# Mutating a nanobody against a DUF1830 domain-containing protein

The target is a DUF1830 domain-containing protein from Pleurocapsales.

Target sequence: MPLNEQVVIDQTVNNMLCYYVNSTSKTQLIQVTDDLKVYWKKIVFPQQRILFEAVPEFKLEIQNNQPENIRVTKTILCQKLKVN

Starting nanobody, numbered sequentially along the chain: QVQLVESGGGSVQAGGSLRLSCAASGNISSLFAMGWFRQGPGKEREGVASIDLEWGIPYYTDSVKGRFTISQDNAKNTIYLQMNSLKPEDTAMYFCAGLTLIGPFFLRPARYDYWGRGTQVTVSS

In silico complex, binder last:
């Protein structure tokens, strides 16, 4: 049963459009999470720009793309990526 | 500028199987996900199954888990819905849909931008 997602879905005023650009020279693996669940993942090439929908509580996590030593290198609150 | 064409609907007795296909054409590189939605008599359209096109990660509504399987072919222009152990409650018009906006709402009809015309599935008892 999707407990918290149903409540978040019903609050469309909290939905926001976010923007992210991989300004590095390295391919990144990003994911969006609320610390309980990973909602989606995406490979983002250097200089690639993405638009995505999120809610303020979500976090964008950037992982290095090294399969034998995967780690989160940066975490950004999605609220800080909101398009003005 | 994405066209979606469903096929494979029909009539089957309870316990039977059907396989739906949806071929996408046009600006398909813009799609983040594709999915299957259904609308039964007197009911609102509901999500059935969807698939993230980059990773092939499937999402299912609870009532079809273990019975339905969504998949995509190697060309990634076509998705399928294998429907096993069909029940009369599965009777509905089934629609293929395409989602462009990246986000967490894989089974929400209101988020999908492109829609096929639908294919009827009828399950008799």
């Amino acid at each position: 049963m999707p407990l918290n997602e149903q409540v978040v879905i019903d609050q469309t005023v909290n939905n926001m459009l976010c923007y992210y650009v991989n300004s590095t020279s390295k391919t990144q693996l990003i994911q969006v999470t609320d610390d309980l669940k990973v909602y989606w993942k995406k490979i983002v090439f250097p200089q690639q720009r993405i638009l995505f929908e999120a809610v303020p509580e979500f976090k964008l996590e950037i992982q290095n793309n090294q399969p034998e030593n995967i780690r989160v290198t940066k975490t950004i609150l999605c609220q800080k990526l909101k398009v003005n | 500028q994405v066209q979606l064409v469903e096929s494979g609907g029909g009539s089957v007795q309870a316990g039977g199987s059907l396989r739906l296909s949806c071929a996408a054409s046009g600006n398909i590189s813009s799609l983040f996900a594709m999915g299957w939605f259904r609308q039964g008599p007197g009911k609102e359209r509901e999500g059935v199954a969807s698939i993230d096109l980059e990773w092939g990660i499937p999402y299912y509504t609870d009532s079809v888990k273990g019975r339905f399987t969504i998949s995509q072919d190697n060309a990634k222009n076509t998705i399928y819905l294998q429907m096993n152990s069909l029940k009369p409650e599965d009777t509905a018009m089934y629609f293929c849909a395409g989602l462009t906006l990246i986000g967490p709402f894989f089974l929400r009809p209101a988020r999908y931008d492109y829609w096929g015309r639908g294919t009827q599935v009828t399950v008799s008892s």

All structures and binding effects here are computational predictions, with no experimental measurements behind them.

## Candidate 1: L101P/I102F

L101P/I102F, in CDR3, underperforms the starting design badly in silico. In that design, our first template, Leu101 rests against the target's Leu17, Phe52 and Glu53. The binder's Ile102 touches target Trp40, Lys42 and Phe52, and forms a backbone-to-backbone hydrogen bond with Glu53. The mutant cannot be placed reliably on the target. Proline could distort the backbone, or phenylalanine could crowd the site.

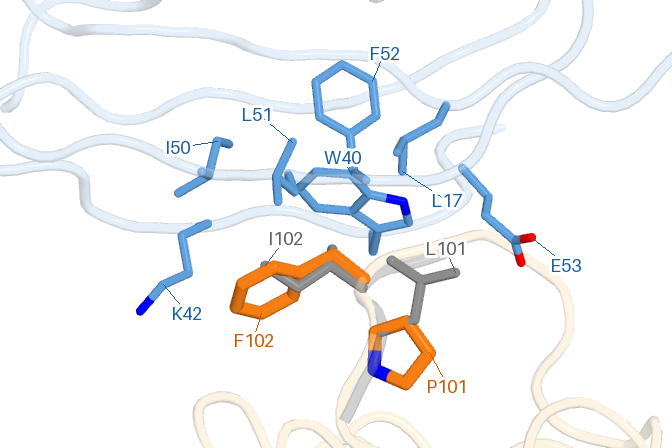
L101P/I102F near target Leu17, Trp40, Phe52 and Glu53, with old side chains in gray, new ones in orange and target residues in blue. These views use one predicted model apiece and draw its polar contacts as dashes; the text goes by what most predictions agree on, which may be fewer bonds.

## Candidate 2: E54L

With E54L, in CDR2, predicted affinity decreases sharply. The binder's Glu54 lies against target Lys42, forms a salt bridge with it and hydrogen-bonds to the backbone of Ile43. Leucine's side chain can form neither bond and finds no lasting contact, suggesting that this spot calls for a polar, ideally acidic, group.

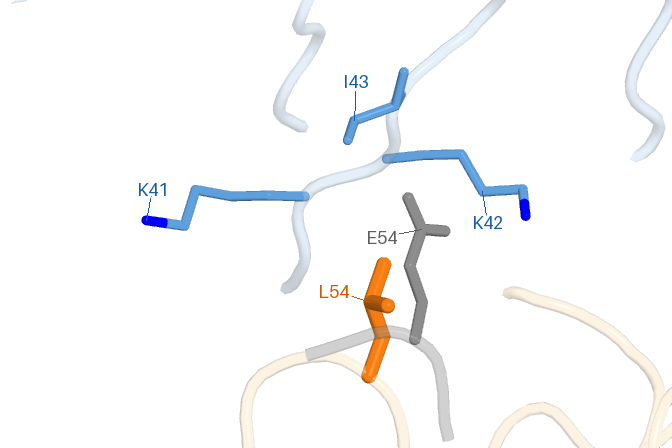
E54L beside target Lys41, Lys42 and Ile43.

## Candidate 3: P104S

P104S, in CDR3, underperforms in silico. The binder's Pro104 sits against two aromatic target residues, Tyr39 and Phe58. Serine keeps only Tyr39, probably because it offers too little nonpolar surface to cover both rings.

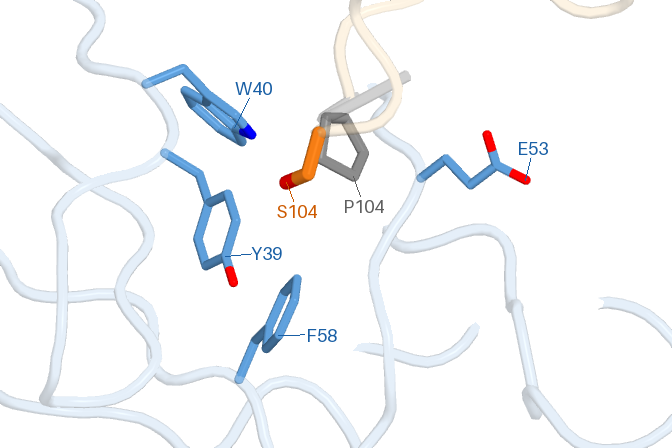
P104S with target Tyr39, Trp40, Glu53 and Phe58.

## Candidate 4: F105N

F105N, also in CDR3, is predicted to be severely damaging. The ring of the binder's Phe105 leans on target Glu53, whereas asparagine has no consistent partner. Even a charged residue like glutamate has methylene groups for a ring to cover, and the smaller, polar amide seems a poor substitute.

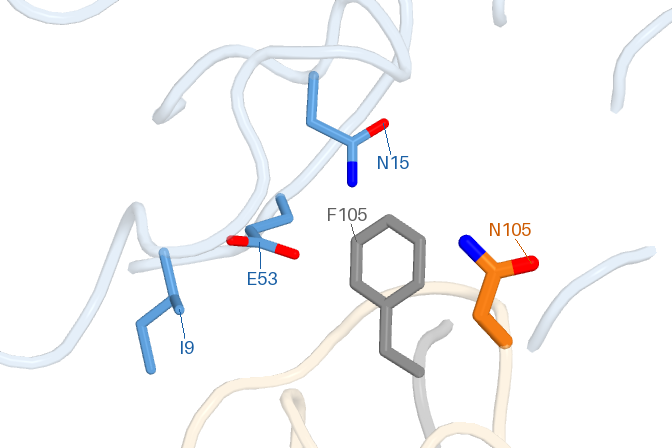
F105N near target Ile9, Asn15 and Glu53.

## Candidate 5: R111Q

Predicted affinity decreases with R111Q. The binder's Arg111, in CDR3, lies along target Glu53 and forms a salt bridge with it. Glutamine still reaches Glu53 with a hydrogen bond, but a neutral partner apparently cannot replace the charge pairing and packing.

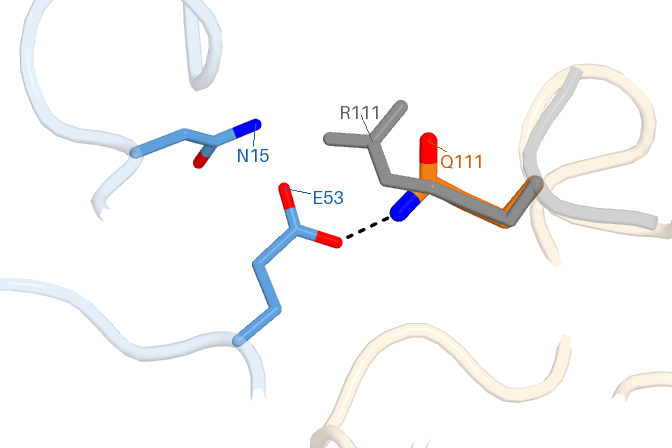
R111Q beside target Asn15 and Glu53.

## Candidate 6: W55F/I57S

W55F/I57S, in CDR2, outperforms the starting design in silico and becomes the template. The binder's Trp55 covers target Leu29, Lys41 and Ile43 and hydrogen-bonds to the Lys41 backbone. Phenylalanine gives up that bond but keeps the packing and adds Lys42. At binder position 57, isoleucine only grazes target Lys41, and serine makes no persistent contact. Elsewhere, the binder's Leu101 loses target Phe52.

The smaller ring may sit better among these aliphatic side chains and lysine stems, but neither mutation is tested alone, so neither can take the credit.

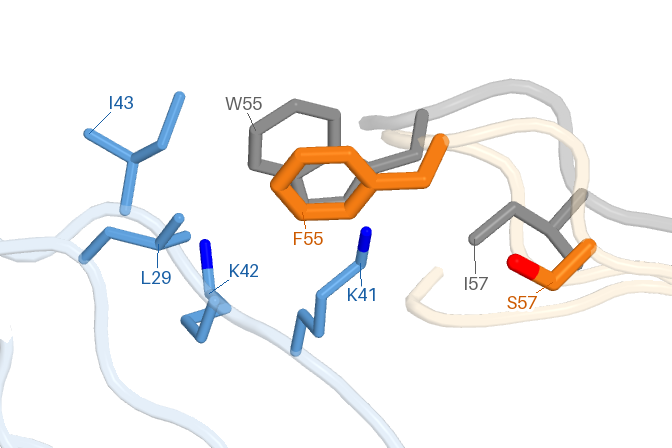
W55F/I57S with target Leu29, Lys41, Lys42 and Ile43.

## Candidate 7: G103D

G103D, in CDR3, is predicted to be highly damaging. The binder's Gly103 brushes target Trp40 and Glu53, and with aspartate there the complex has no dependable predicted arrangement. There may be no room for a side chain, and a negative charge could also repel Glu53.

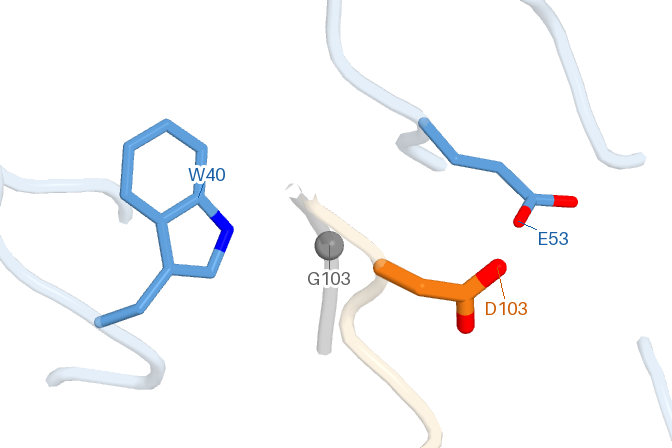
G103D laid onto the template's pose, near target Trp40 and Glu53.

## Candidate 8: P104R

Predicted affinity increases with P104R, which joins W55F/I57S in the template. In the previous template, the binder's Pro104 touches target Tyr39, Glu53 and Phe58. Arginine drops Glu53 but keeps both aromatics. Meanwhile, binder Leu101 regains target Phe52, and binder Tyr59 loses a hydrogen bond to the target's Tyr39 backbone.

Arginine's long stem and flat, positive tip generally suit aromatic rings. That could be the advantage here, though the contacts alone do not establish it.

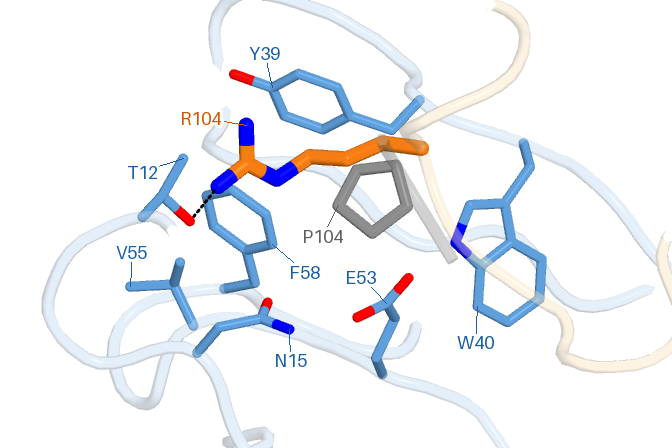
P104R among target Tyr39, Trp40, Glu53, Val55 and Phe58.

## Candidate 9: F55V/R104G

F55V/R104G underperforms the template by a wide margin in silico. Where the binder's Phe55 spans target Leu29, Lys41, Lys42 and Ile43, valine just skims Lys41. Where the binder's Arg104 covers target Tyr39 and Phe58, glycine has only glancing contact with Tyr39 and Trp40. Both patches lose their packing, and either loss could drive the result.

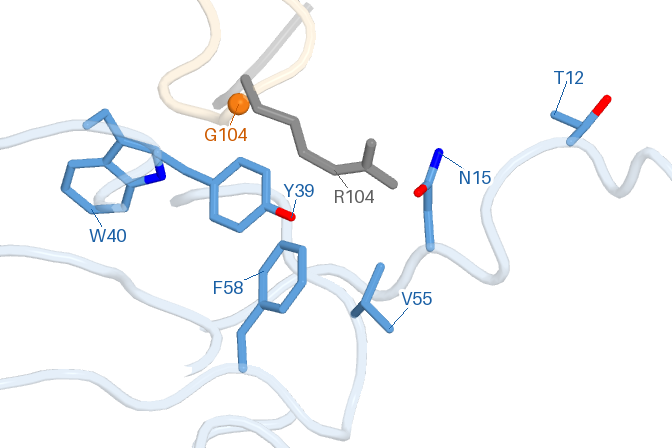
R104G near target Tyr39, Trp40, Val55 and Phe58.

## Candidate 10: R104A/R108Y

R104A/R108Y, in CDR3, is predicted to be damaging. Like serine earlier, alanine at binder position 104 holds target Tyr39 but misses Phe58. Binder position 108 stays peripheral, trading arginine's faint contact with target Asp10 for tyrosine's with Ile9. The binder also shifts, and its Arg111 no longer nestles against target Glu53. Losing Phe58 plausibly contributes, but the tyrosine and the shift prevent a firm attribution.

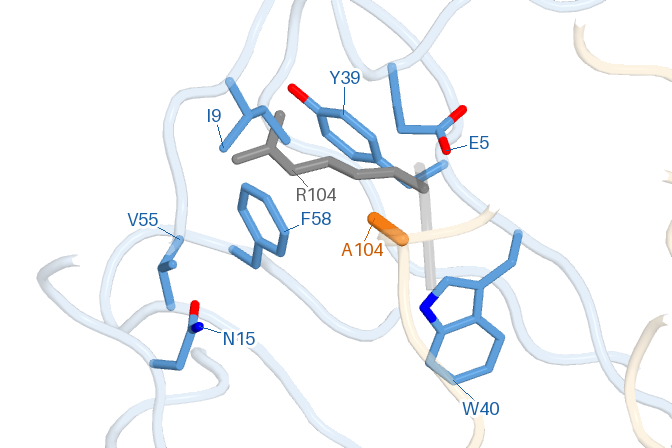
R104A with target Tyr39, Trp40, Val55 and Phe58.

## Candidate 11: F55W/L101F

Predicted affinity decreases steeply with F55W/L101F. Tryptophan at binder position 55 recovers the hydrogen bond to the target's Lys41 backbone and gives up Lys42, which binder Glu54 now lies against. Phenylalanine at binder position 101 keeps leucine's contacts with target Phe52 and Glu53 and adds Leu17 and Leu51. These contacts do not explain the drop, a reminder that touching more of the target need not mean fitting it better.

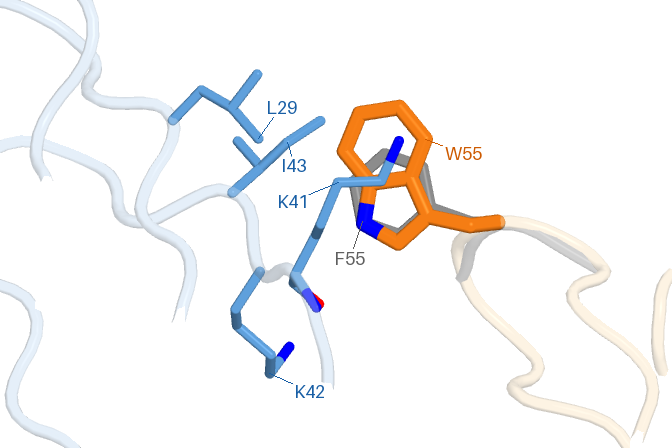
F55W beside target Leu29, Lys41, Lys42 and Ile43.

## Candidate 12: F32M/R111F

F32M/R111F underperforms heavily in silico. In the template, Phe32 of CDR1 meets target Trp40, while the binder's Arg111 pairs with target Glu53. The mutations remove an aromatic ring from the first site and a positive charge from the second, and no trustworthy binding mode emerges. The lost charge fits the R111Q result, but the methionine's share is unknown.

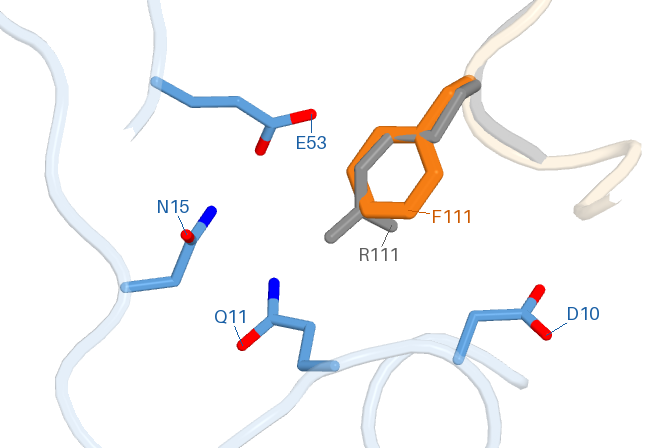
R111F laid onto the template's pose, near target Asp10, Gln11, Asn15 and Glu53.

## Candidate 13: L101K

L101K is predicted to be very damaging. The binder's Leu101 sits against target Phe52 and Glu53. Lysine might seem a natural partner for that glutamate, yet the mutant's placement on the target becomes uncertain. With target Leu17 and Leu51 also close by, the site is probably too hydrophobic for a charge.

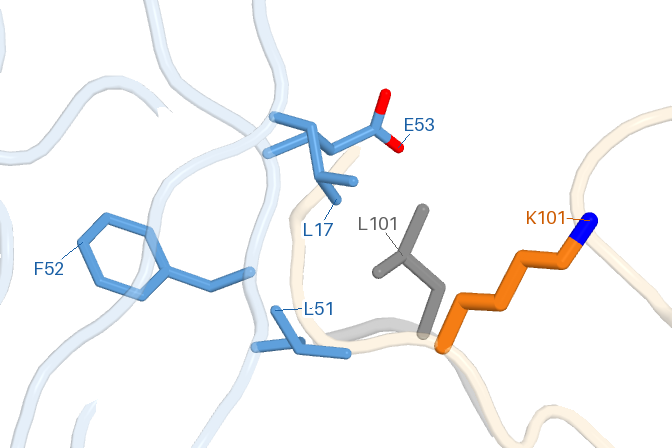
L101K laid onto the template's pose, with target Leu17, Leu51, Phe52 and Glu53.

## Candidate 14: I102L

I102L brings a large decrease in predicted affinity. In the current template, Ile102 fits among target Trp40, Lys42, Ile50 and Phe52. Leucine keeps Trp40, Lys42 and the backbone hydrogen bond with Glu53, but loses Ile50 and Phe52.

The effects spread: binder Phe32 moves from target Trp40 to Lys42, and binder Phe105 and Arg111 stop packing against target Glu53. Binder Leu101 picks up target Leu17, and binder Tyr59 regains its bond to target Tyr39, evidently without compensating. Since leucine and isoleucine are isomers, the site appears to select for shape.

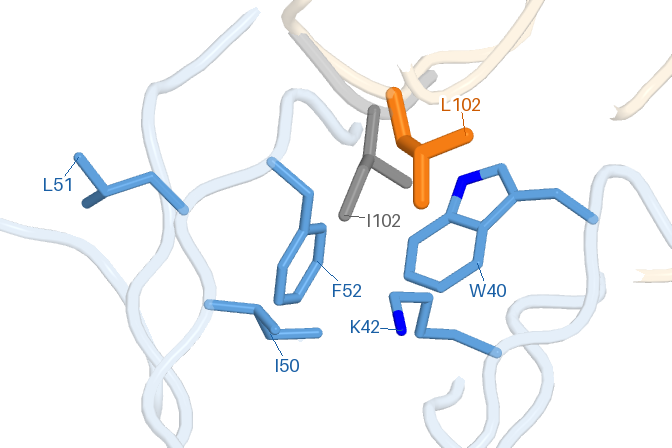
I102L among target Trp40, Lys42, Ile50, Leu51 and Phe52.

## Candidate 15: I102M/F105W

In silico, I102M/F105W strongly underperforms. Methionine at binder position 102 retains all of isoleucine's partners and its backbone bond. At binder position 105, phenylalanine touches target Thr12 and Glu53, while tryptophan leaves Thr12 and spreads over Asn15, Glu53, Ala54 and Val55. Binder Tyr59 again bonds to the target's Tyr39 backbone, but binder Arg111 loses its packing against target Glu53. The larger ring might crowd that arginine, or flexible methionine might fit less snugly; the contacts leave the cause unclear.

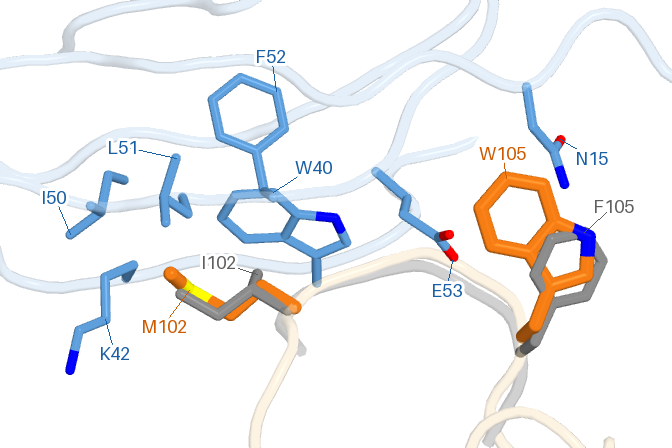
I102M/F105W with target Asn15, Trp40, Lys42, Ile50, Phe52 and Glu53.

## Candidate 16: I102Y/R111H

I102Y/R111H is predicted to be deeply damaging, leaving no convincing model of the complex. Tyrosine brings a bulky ring to the site Ile102 fills between target Trp40, Lys42, Ile50 and Phe52. Histidine, shorter than arginine and mostly neutral, is unlikely to reproduce the salt bridge from binder Arg111 to target Glu53. Either change could be responsible.

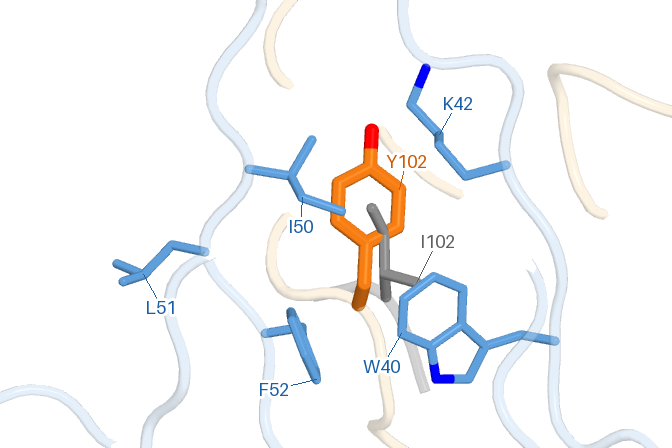
I102Y near target Trp40, Lys42, Ile50, Leu51 and Phe52.

## What the target wants

The best design is candidate 8, carrying W55F/I57S/P104R. It far outperforms the starting nanobody in silico, and its interface is predicted with confidence.

Final sequence: QVQLVESGGGSVQAGGSLRLSCAASGNISSLFAMGWFRQGPGKEREGVASIDLEFGSPYYTDSVKGRFTISQDNAKNTIYLQMNSLKPEDTAMYFCAGLTLIGRFFLRPARYDYWGRGTQVTVSS

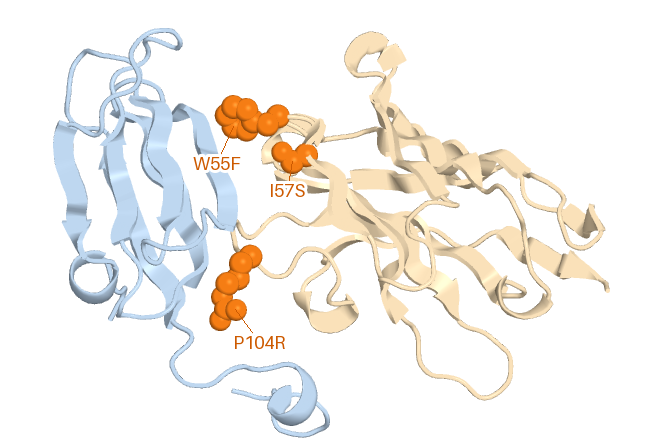
The final complex, with the target in pale blue, the binder in pale orange and side chains that differ from the start as orange spheres.

The predictions favor a CDR3 that grips the target strand bearing Ile50, Phe52 and Glu53. On the binder, that means leucine at 101, isoleucine at 102 with its backbone bonded to Glu53, and glycine at 103. Target Glu53 is best served by the binder's Phe105 for packing and Arg111 for charge. Binder position 104 does best when it reaches both Tyr39 and Phe58 of the target, with arginine preferred over proline.

In CDR2, the predictions favor Glu54 against target Lys42 and the Ile43 backbone. They also favor an aromatic at binder position 55 over target Leu29, Lys41 and Ile43, with phenylalanine, alongside Ser57, the best combination tried. In CDR1, Phe32 covers target Trp40, though its importance is never isolated.

The predictions argue against lysine at binder position 101, aspartate at 103, small residues at 104, asparagine at 105 and removing the charges at 54 or 111. Above all, they discourage reshaping the binder's Ile102, where even leucine is computed to be costly.